# Fitting a minibinder to a thioredoxin-related protein

How can a small helical protein cover a surface that is partly greasy and partly charged? The site on this thioredoxin-related protein from Bacillaceae has strands bearing aromatic rings, leucines and glutamates, along with polar loops. A binder must bury the nonpolar groups while leaving the polar ones with either water or a suitable partner.

The target sequence: MRKKLLGSCLFLLFLLISACSNNEDVITKAVEELDYDVLVPSYIPAEFELEEVVFEGDLVLLSYTNADNSAYIEITQRQYASSLNTEKLLEFTETGDDPYEVIPHLSYLMVNNYVGEYKVNDNSDNISFQFIPASAEIDWHPFYWVNSVGIDEEEFQKVIKSLE

The starting minibinder, 84 residues long: SEAIELLRDVIRRLKEIIENAPDPSPAKAAFLRQVERQLASIERSSDSDSEDNQAWALDILRRLFEFLAPGNPEIQELRDEVLN

This is the structural model for those sequences.
């Protein structure tokens, strides 16, 4: 009787831990364990819900979607040097809003303490912001990638401005 | 387009590598699903051969390997085949 009761209590405790929002626990663990600032948006369009959080090694992924899975907002982050032109991005932070070689549908953008490449693909309804801390060192910094399918630029801008 | 067909083929090959790996990686699988969603949006567009879609596909290819190749020699070999 007491072994069965004790086993049932442990099982119930395990269920309670699992039912207490595994996504929030994963985010909390990542924020506590990682050396870079894990970013989490405080604004998401009302029809979206957090679908998935993954934390493995230095990689954190957040995925948000609407009820019929027709639109997505995805935030990917990890500690590594990226193929972004870190020197040009950092130079942009010092010189202001003067990108000399703006490619169509591409612009440099500062948001909060971050600087990155902002891209809009009108043909496929995709928007992307790939960015680094404005205080980054050339060879060692986190890399962040926010992309969306099926939301407009105004909503995307609210999301990226809400990252902390 | 050539870039979109390459991306589709690379995604197929990456799925096989990740699914057959001895140690499962939820992060690699989740990231690949994210990329598949972007590819699906490109393929639904009215002009999949547009310069914007081709550039987008090539950027995704680079990000795929940046995120997936560390610690996986088989993915590193695929990266070298595709990007070099």
């Amino acid at each position: 009787m007491r072994k069965k009761l004790l086993g049932s209590c442990l099982f119930l405790l395990f269920l309670l831990i699992s039912a207490c929002s595994n996504n929030e626990d994963v985010i909390t663990k990542a924020v506590e364990e990682l050396d870079y600032d894990v970013l989490v948006p405080s604004y998401i369009p009302a029809e979206f819900e957090l679908e998935e959080v993954v934390f493995e090694g230095d990689l954190v992924l957040l995925s948000y979607t609407n009820a019929d899975n027709s639109a997505y907002i995805e935030i990917t982050q990890r500690q590594y040097a990226s193929s972004l032109n870190t020197e040009k991005l950092l130079e942009f932070t010092e010189t202001g809003d003067d990108p000399y070689e703006v490619i169509p549908h591409l612009s440099y953008l500062m948001v909060n303490n971050y600087v990155g490449e902002y891209k809009v693909n009108d043909n496929s309804d995709n928007i992307s912001f790939q960015f680094i801390p404005a205080s980054a060192e050339i060879d060692w910094h986190p890399f962040y990638w926010v992309n969306s399918v099926g939301i407009d630029e105004e909503e995307f801008q609210k999301v990226i401005k809400s990252l902390e | 387009s050539e870039a979109i067909e390459l991306l589709r083929d690379v995604i197929r090959r990456l799925k096989e590598i990740i699914e057959n790996a001895p140690d499962p990686s939820p992060a690699k699988a989740a990231f690949l699903r994210q990329v598949e969603r972007q590819l699906a949006s490109i393929e639904r567009s009215s002009d999949s051969d547009s310069e914007d879609n081709q550039a987008w596909a090539l950027d995704i290819l680079r990000r795929l390997f940046e995120f997936l190749a560390p610690g996986n020699p088989e993915i590193q070999e695929l990266r070298d085949e595709v990007l070099n």

All structures and outcomes here are computer predictions of binding, not measurements. Each step makes several changes to the baseline, the best design so far. Changed residues always belong to the binder, and the partners they contact belong to the target.

## Step 1

Q: What happens with the polar replacements F31Q, Q34N, I42T and R63S?

A: Predicted affinity falls sharply. Binder Phe31 lies against target Leu61, Thr76 and Trp145, whereas glutamine reaches only Thr76. All four new side chains form hydrogen bonds, which probably fail to repay the lost aromatic packing, although no change is tested alone.

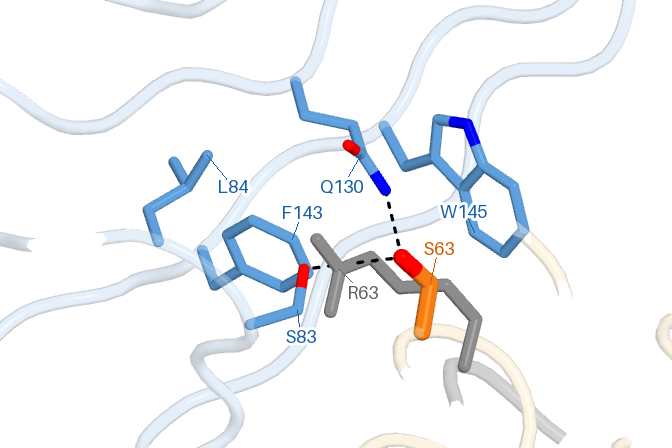
R63S near target Ser83, Gln130 and Trp145, with the old side chain gray, the new one orange and target residues blue. Here and below, any dashes link polar atoms that lie close in one sampled model; some don't hold up in repeat predictions, and the text doesn't count them.

## Step 2

Q: How do the more hydrophobic F31L, Q34M, R37Y and R63F fare?

A: The modelled interface deteriorates. Of the original ring's partners, binder Leu31 keeps only Leu61. Binder Tyr37 still meets Tyr72 but cannot form arginine's salt bridges to Glu51 and Glu74. These losses may outweigh the contact that binder Phe63 adds with Leu84.

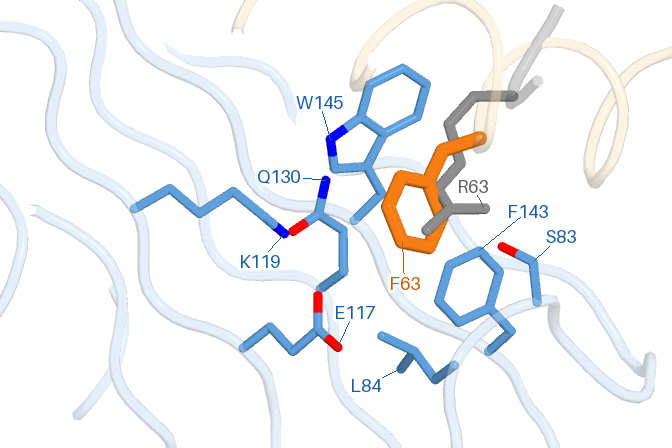
R63F beside target Leu84, Gln130, Phe143 and Trp145.

## Step 3

Q: What follows from S50T, R63E and F67I?

A: Predicted affinity holds about level, and the baseline stays. Despite its reversed charge, binder Glu63 still hydrogen-bonds to Ser83 and rests against Phe143 and Trp145, suggesting that a positive charge is dispensable here. Binder Ile67 keeps most of phenylalanine's partners, and Thr50 preserves the bond to target Asn123.

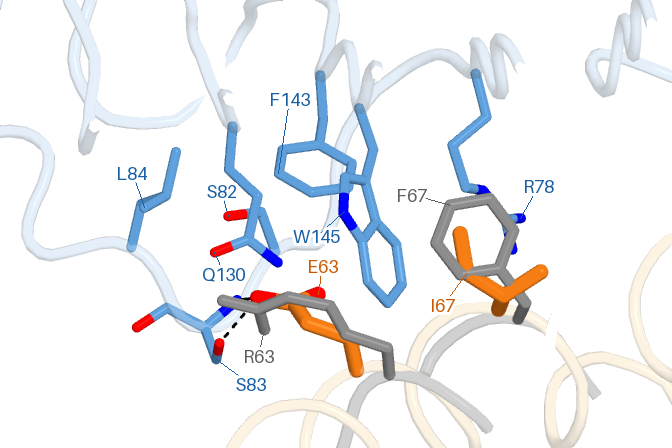
R63E and F67I with target Arg78, Ser83, Phe143 and Trp145.

## Step 4

Q: What is the effect of S25N, A30V, S41Q and F67L?

A: The modelled interface deteriorates greatly. Replacing the two serines removes hydrogen bonds to target Glu56 and the Ser124 backbone, and binder Ala27 also loses its backbone bond to Glu56. Binder Val30 settles against target Glu52 and Val54, while Leu67 trades target Leu59 for Trp145. The added packing apparently cannot replace those polar links.

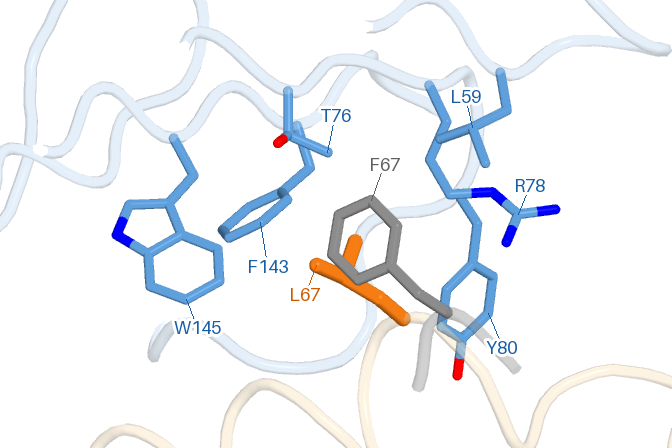
F67L among target Leu59, Thr76, Arg78, Phe143 and Trp145.

## Step 5

Q: Where do R37T, S50A, D52K and E66T take the design?

A: Predicted affinity falls steeply, and the binder cannot be placed reliably. In the baseline, binder Arg37 pairs with Glu51 and Glu74, while the other three residues hydrogen-bond to Asn123, His105 and Ser83. Disturbing all these at once is a plausible cause, but the new contacts are unknown.

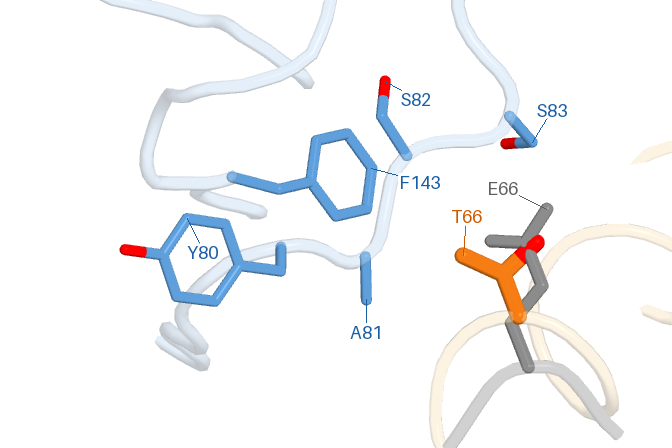
E66T near target Ala81, Ser82 and Ser83.

## Step 6

Q: What comes of pairing Q34F with D52E?

A: Predicted affinity rises, and both changes enter the baseline. Binder Phe34 gives up glutamine's hydrogen bond to Thr76 but spreads across Leu61, Leu62, Ser63 and Glu74. Binder Glu52, one carbon longer than aspartate, reaches hydrogen bonds with Asn123 and the Asp122 backbone, despite nearing Asp122's negative charge. Leucine burial, longer reach or both could explain the gain.

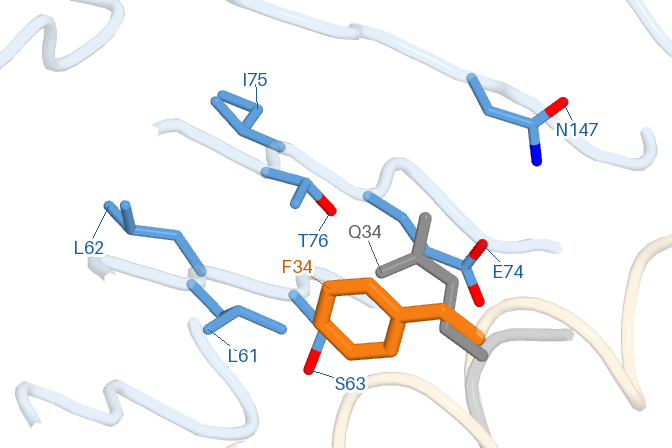
Q34F with target Leu61, Leu62, Ser63 and Glu74.

## Step 7

Q: How does the baseline respond to E2R, I4V, A29L and F34R?

A: Its predicted affinity falls. The first three positions have no lasting target contact before or after. Binder Arg34 forms salt bridges with target Glu51 and Glu52 but leaves Leu61 and Leu62, suggesting that covering these leucines is worth more than extra charge pairing.

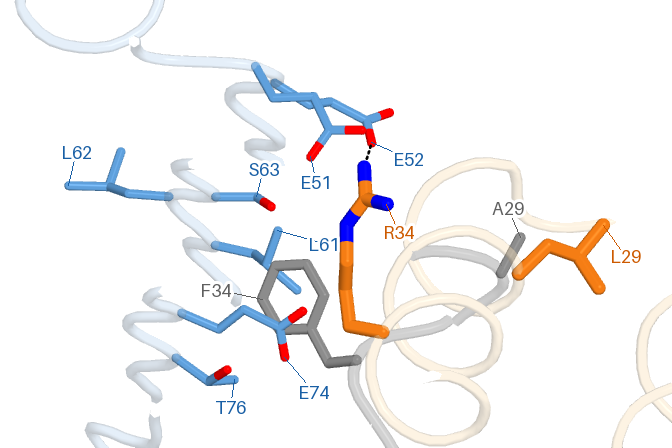
F34R and A29L, shown with target Glu51, Glu52, Leu61 and Leu62.

## Step 8

Q: What do D9E, S41I and E52D do together?

A: They cause a large fall in predicted affinity. Binder Ile41 meets Tyr72 and Val149 but lacks serine's hydroxyl for bonding to Asp125 and Asn126. Binder Asp52 merely grazes Asn121, and position 9 stays out of steady contact. A looser modelled hold around this target loop is the likely cost.

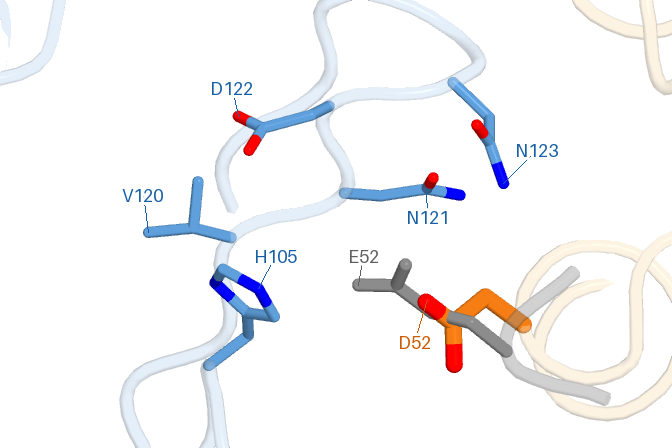
E52D beside target His105, Asn121, Asp122 and Asn123.

## Step 9

Q: What about D47Q with D59Y?

A: The modelled interface deteriorates. Binder position 47 only brushes Asn123 either way. Binder Tyr59 reaches Ile103, Leu106 and Glu117, but sacrifices aspartate's salt bridge to Lys119 and hydrogen bond to Gln130. Binder Phe34 also slips off both leucines, so the cost may be local or more distant.

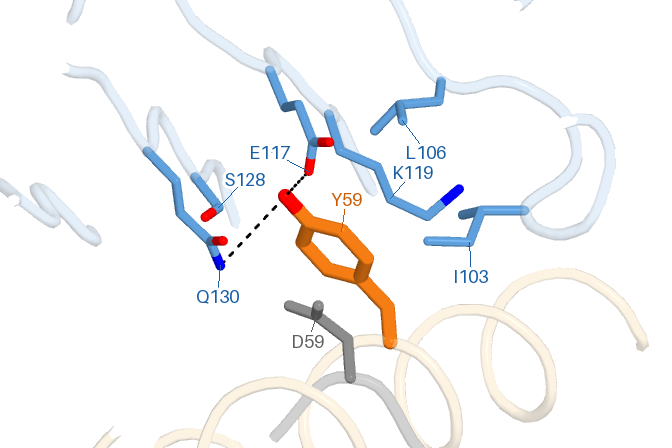
D59Y among target Ile103, Leu106, Glu117, Lys119 and Gln130.

## Step 10

Q: What results from R37D, E52L, E66S and F67H?

A: Predicted affinity falls far below the baseline's, with no dependable model of the complex. Aspartate at binder position 37 would put a negative charge where arginine pairs with Glu51 and Glu74. Repulsion is a reasonable guess, though the other three changes also disturb interface residues.

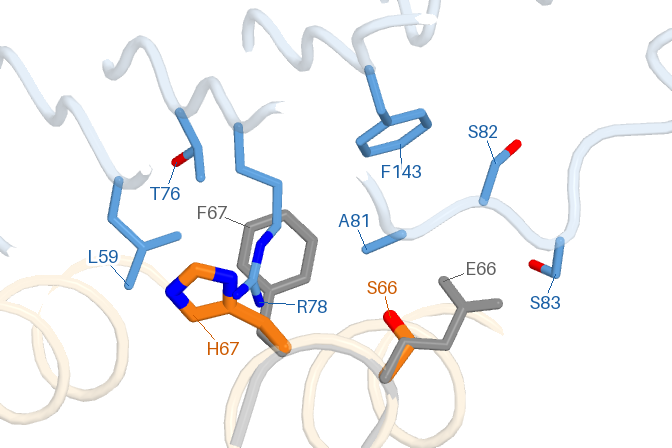
F67H and E66S laid onto the earlier design's pose, near target Leu59, Arg78, Ser83 and Phe143.

## Step 11

Q: How do R33L, E52A and F67Y play out?

A: Predicted affinity falls heavily, and the binder's placement is uncertain. Leucine cannot reproduce binder Arg33's salt bridge to target Glu52, alanine lacks a hydrogen-bonding side chain, and tyrosine adds a hydroxyl to a ring that lies by Leu59 and Phe143. Without trustworthy new contacts, the cause remains open.

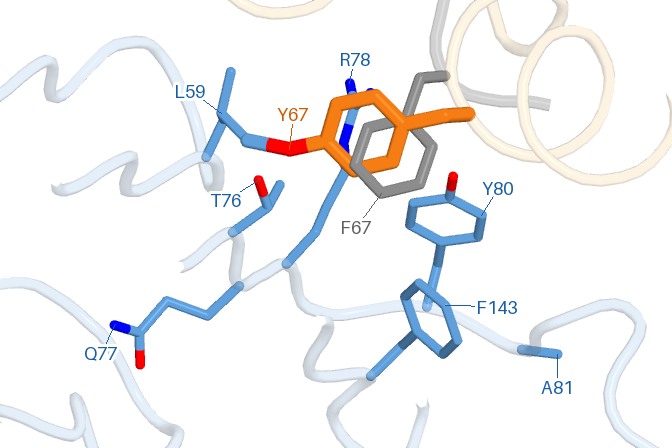
F67Y with target Leu59, Thr76, Arg78 and Phe143.

## Step 12

Q: What happens on making S46I, S50K and E66A?

A: The modelled interface deteriorates severely. Binder Ile46 has no stable partner, Lys50 loses the hydrogen bond to target Asn123, and Ala66 loses those to target Ser83. Binder Phe34 also parts from Leu62 and Ser63. The losses are too scattered to blame on one change.

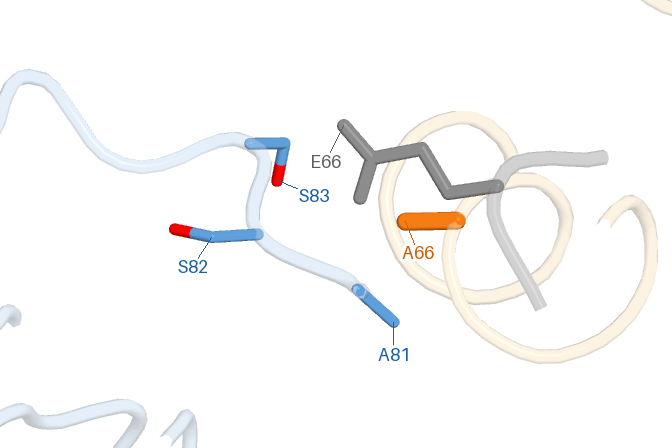
E66A beside target Ala81, Ser82 and Ser83.

## Step 13

Q: Where do R33M, S41K, S50A and F67V lead?

A: They lead to a steep fall in predicted affinity. The first three changes erase the salt bridge to target Glu52 and hydrogen bonds to Asp125, Asn126 and Asn123. Binder Val67 gains Trp145 but loses Phe143, and Phe34 leaves the target leucines. Both polar and nonpolar losses probably contribute.

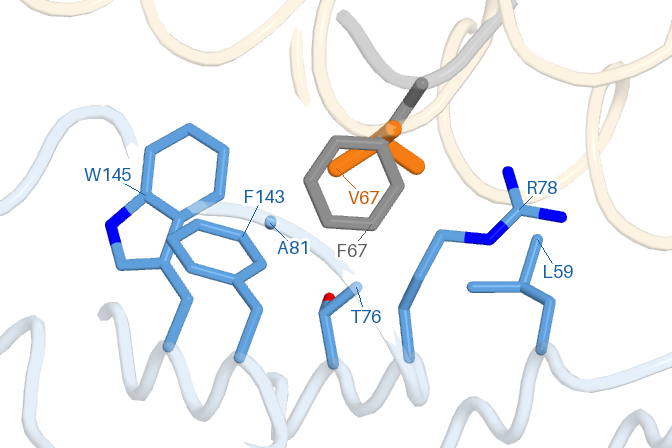
F67V among target Leu59, Thr76, Phe143 and Trp145.

## Step 14

Q: What is the result of N20S, S46P, R63V and E66A?

A: The modelled interface improves, and all four changes join the baseline. Binder Pro46 nestles against Asn123, which gains a hydrogen bond with the binder's Asp47 backbone. Bonds to Ser83 give way to packing: binder Val63 touches Gln130 and Trp145, and binder Ala66 meets Ser82, Ser83 and Phe143. Position 20 has no steady partner.

E66A also appears in step 12, so its company seems to matter. Proline may steady the binder loop, or the smaller Val63 may let Ala66 approach the target.

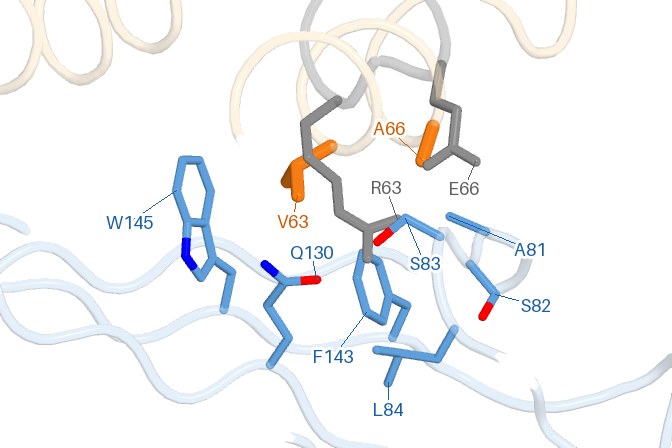
R63V and E66A with target Ser82, Ser83, Gln130, Phe143 and Trp145.

## Step 15

Q: How does the design fare with P26V, Q38T and W56L?

A: Predicted affinity rises, and these changes are kept. Unlike proline, binder Val26 has a backbone NH, and its backbone now hydrogen-bonds to target Glu56. Binder Thr38 retains the bond to Asn147 but loses glutamine's packing, while binder Leu56 keeps only Asn121 and Asn126 from tryptophan's broad footprint. The new backbone bond may help; the contacts do not explain why the smaller side chains are tolerated.

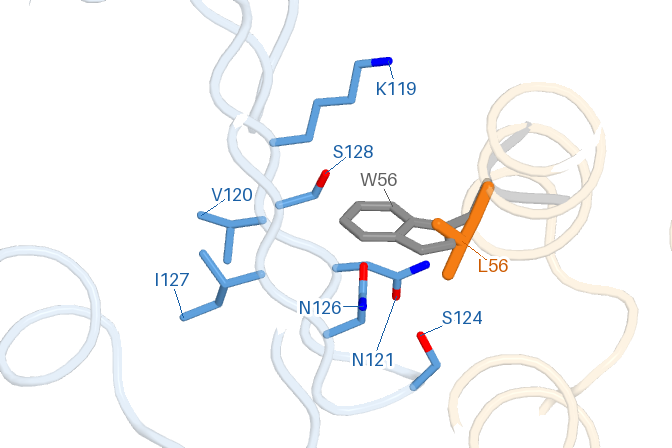
W56L near target Lys119, Asn121, Asn126 and Ser128.

## What this target wants

The best design comes from step 15, with predicted affinity far above the start. It carries N20S, P26V, Q34F, Q38T, S46P, D52E, W56L, R63V and E66A.

Its sequence: SEAIELLRDVIRRLKEIIESAPDPSVAKAAFLRFVERTLASIERSPDSDSEENQALALDILRVLFAFLAPGNPEIQELRDEVLN

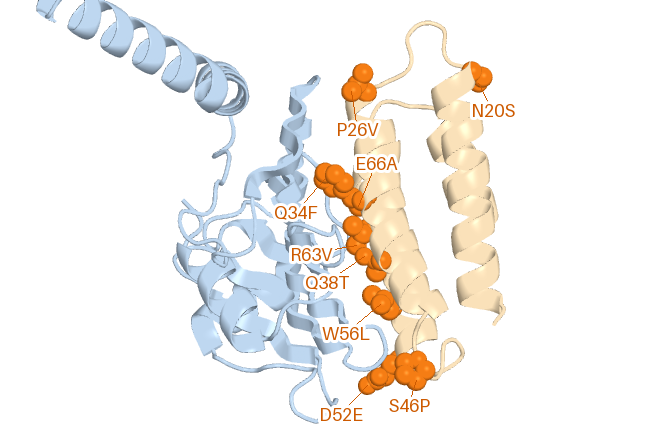
The whole final complex, with the target pale blue, the binder pale orange and side chains that differ from the start as orange spheres.

Because the changes come in groups, each position's role is an inference. The predictions favor phenylalanines at binder positions 31, 34 and 67, covering the strands around target Leu61, Thr76, Phe143 and Trp145, although isoleucine at 67 is tolerated in one combination. Around these they favor complementary charges: binder Arg33 and Arg37 toward the target's glutamates, and binder Asp59 toward Lys119.

Along the target stretch from Asn121 to Asn126, the favored binder has small hydrogen-bonding serines at 41 and 50, with proline at 46 and glutamate at 52. Binder Ser25 and a free backbone NH at 26 suit target Glu56. Compact side chains appear sufficient at binder positions 38, 56, 63 and 66.

The predictions disfavor designs that drop the rings at 31 or 34, enlarge Ser41 or give up the established salt bridges, even when the replacements make new contacts of their own.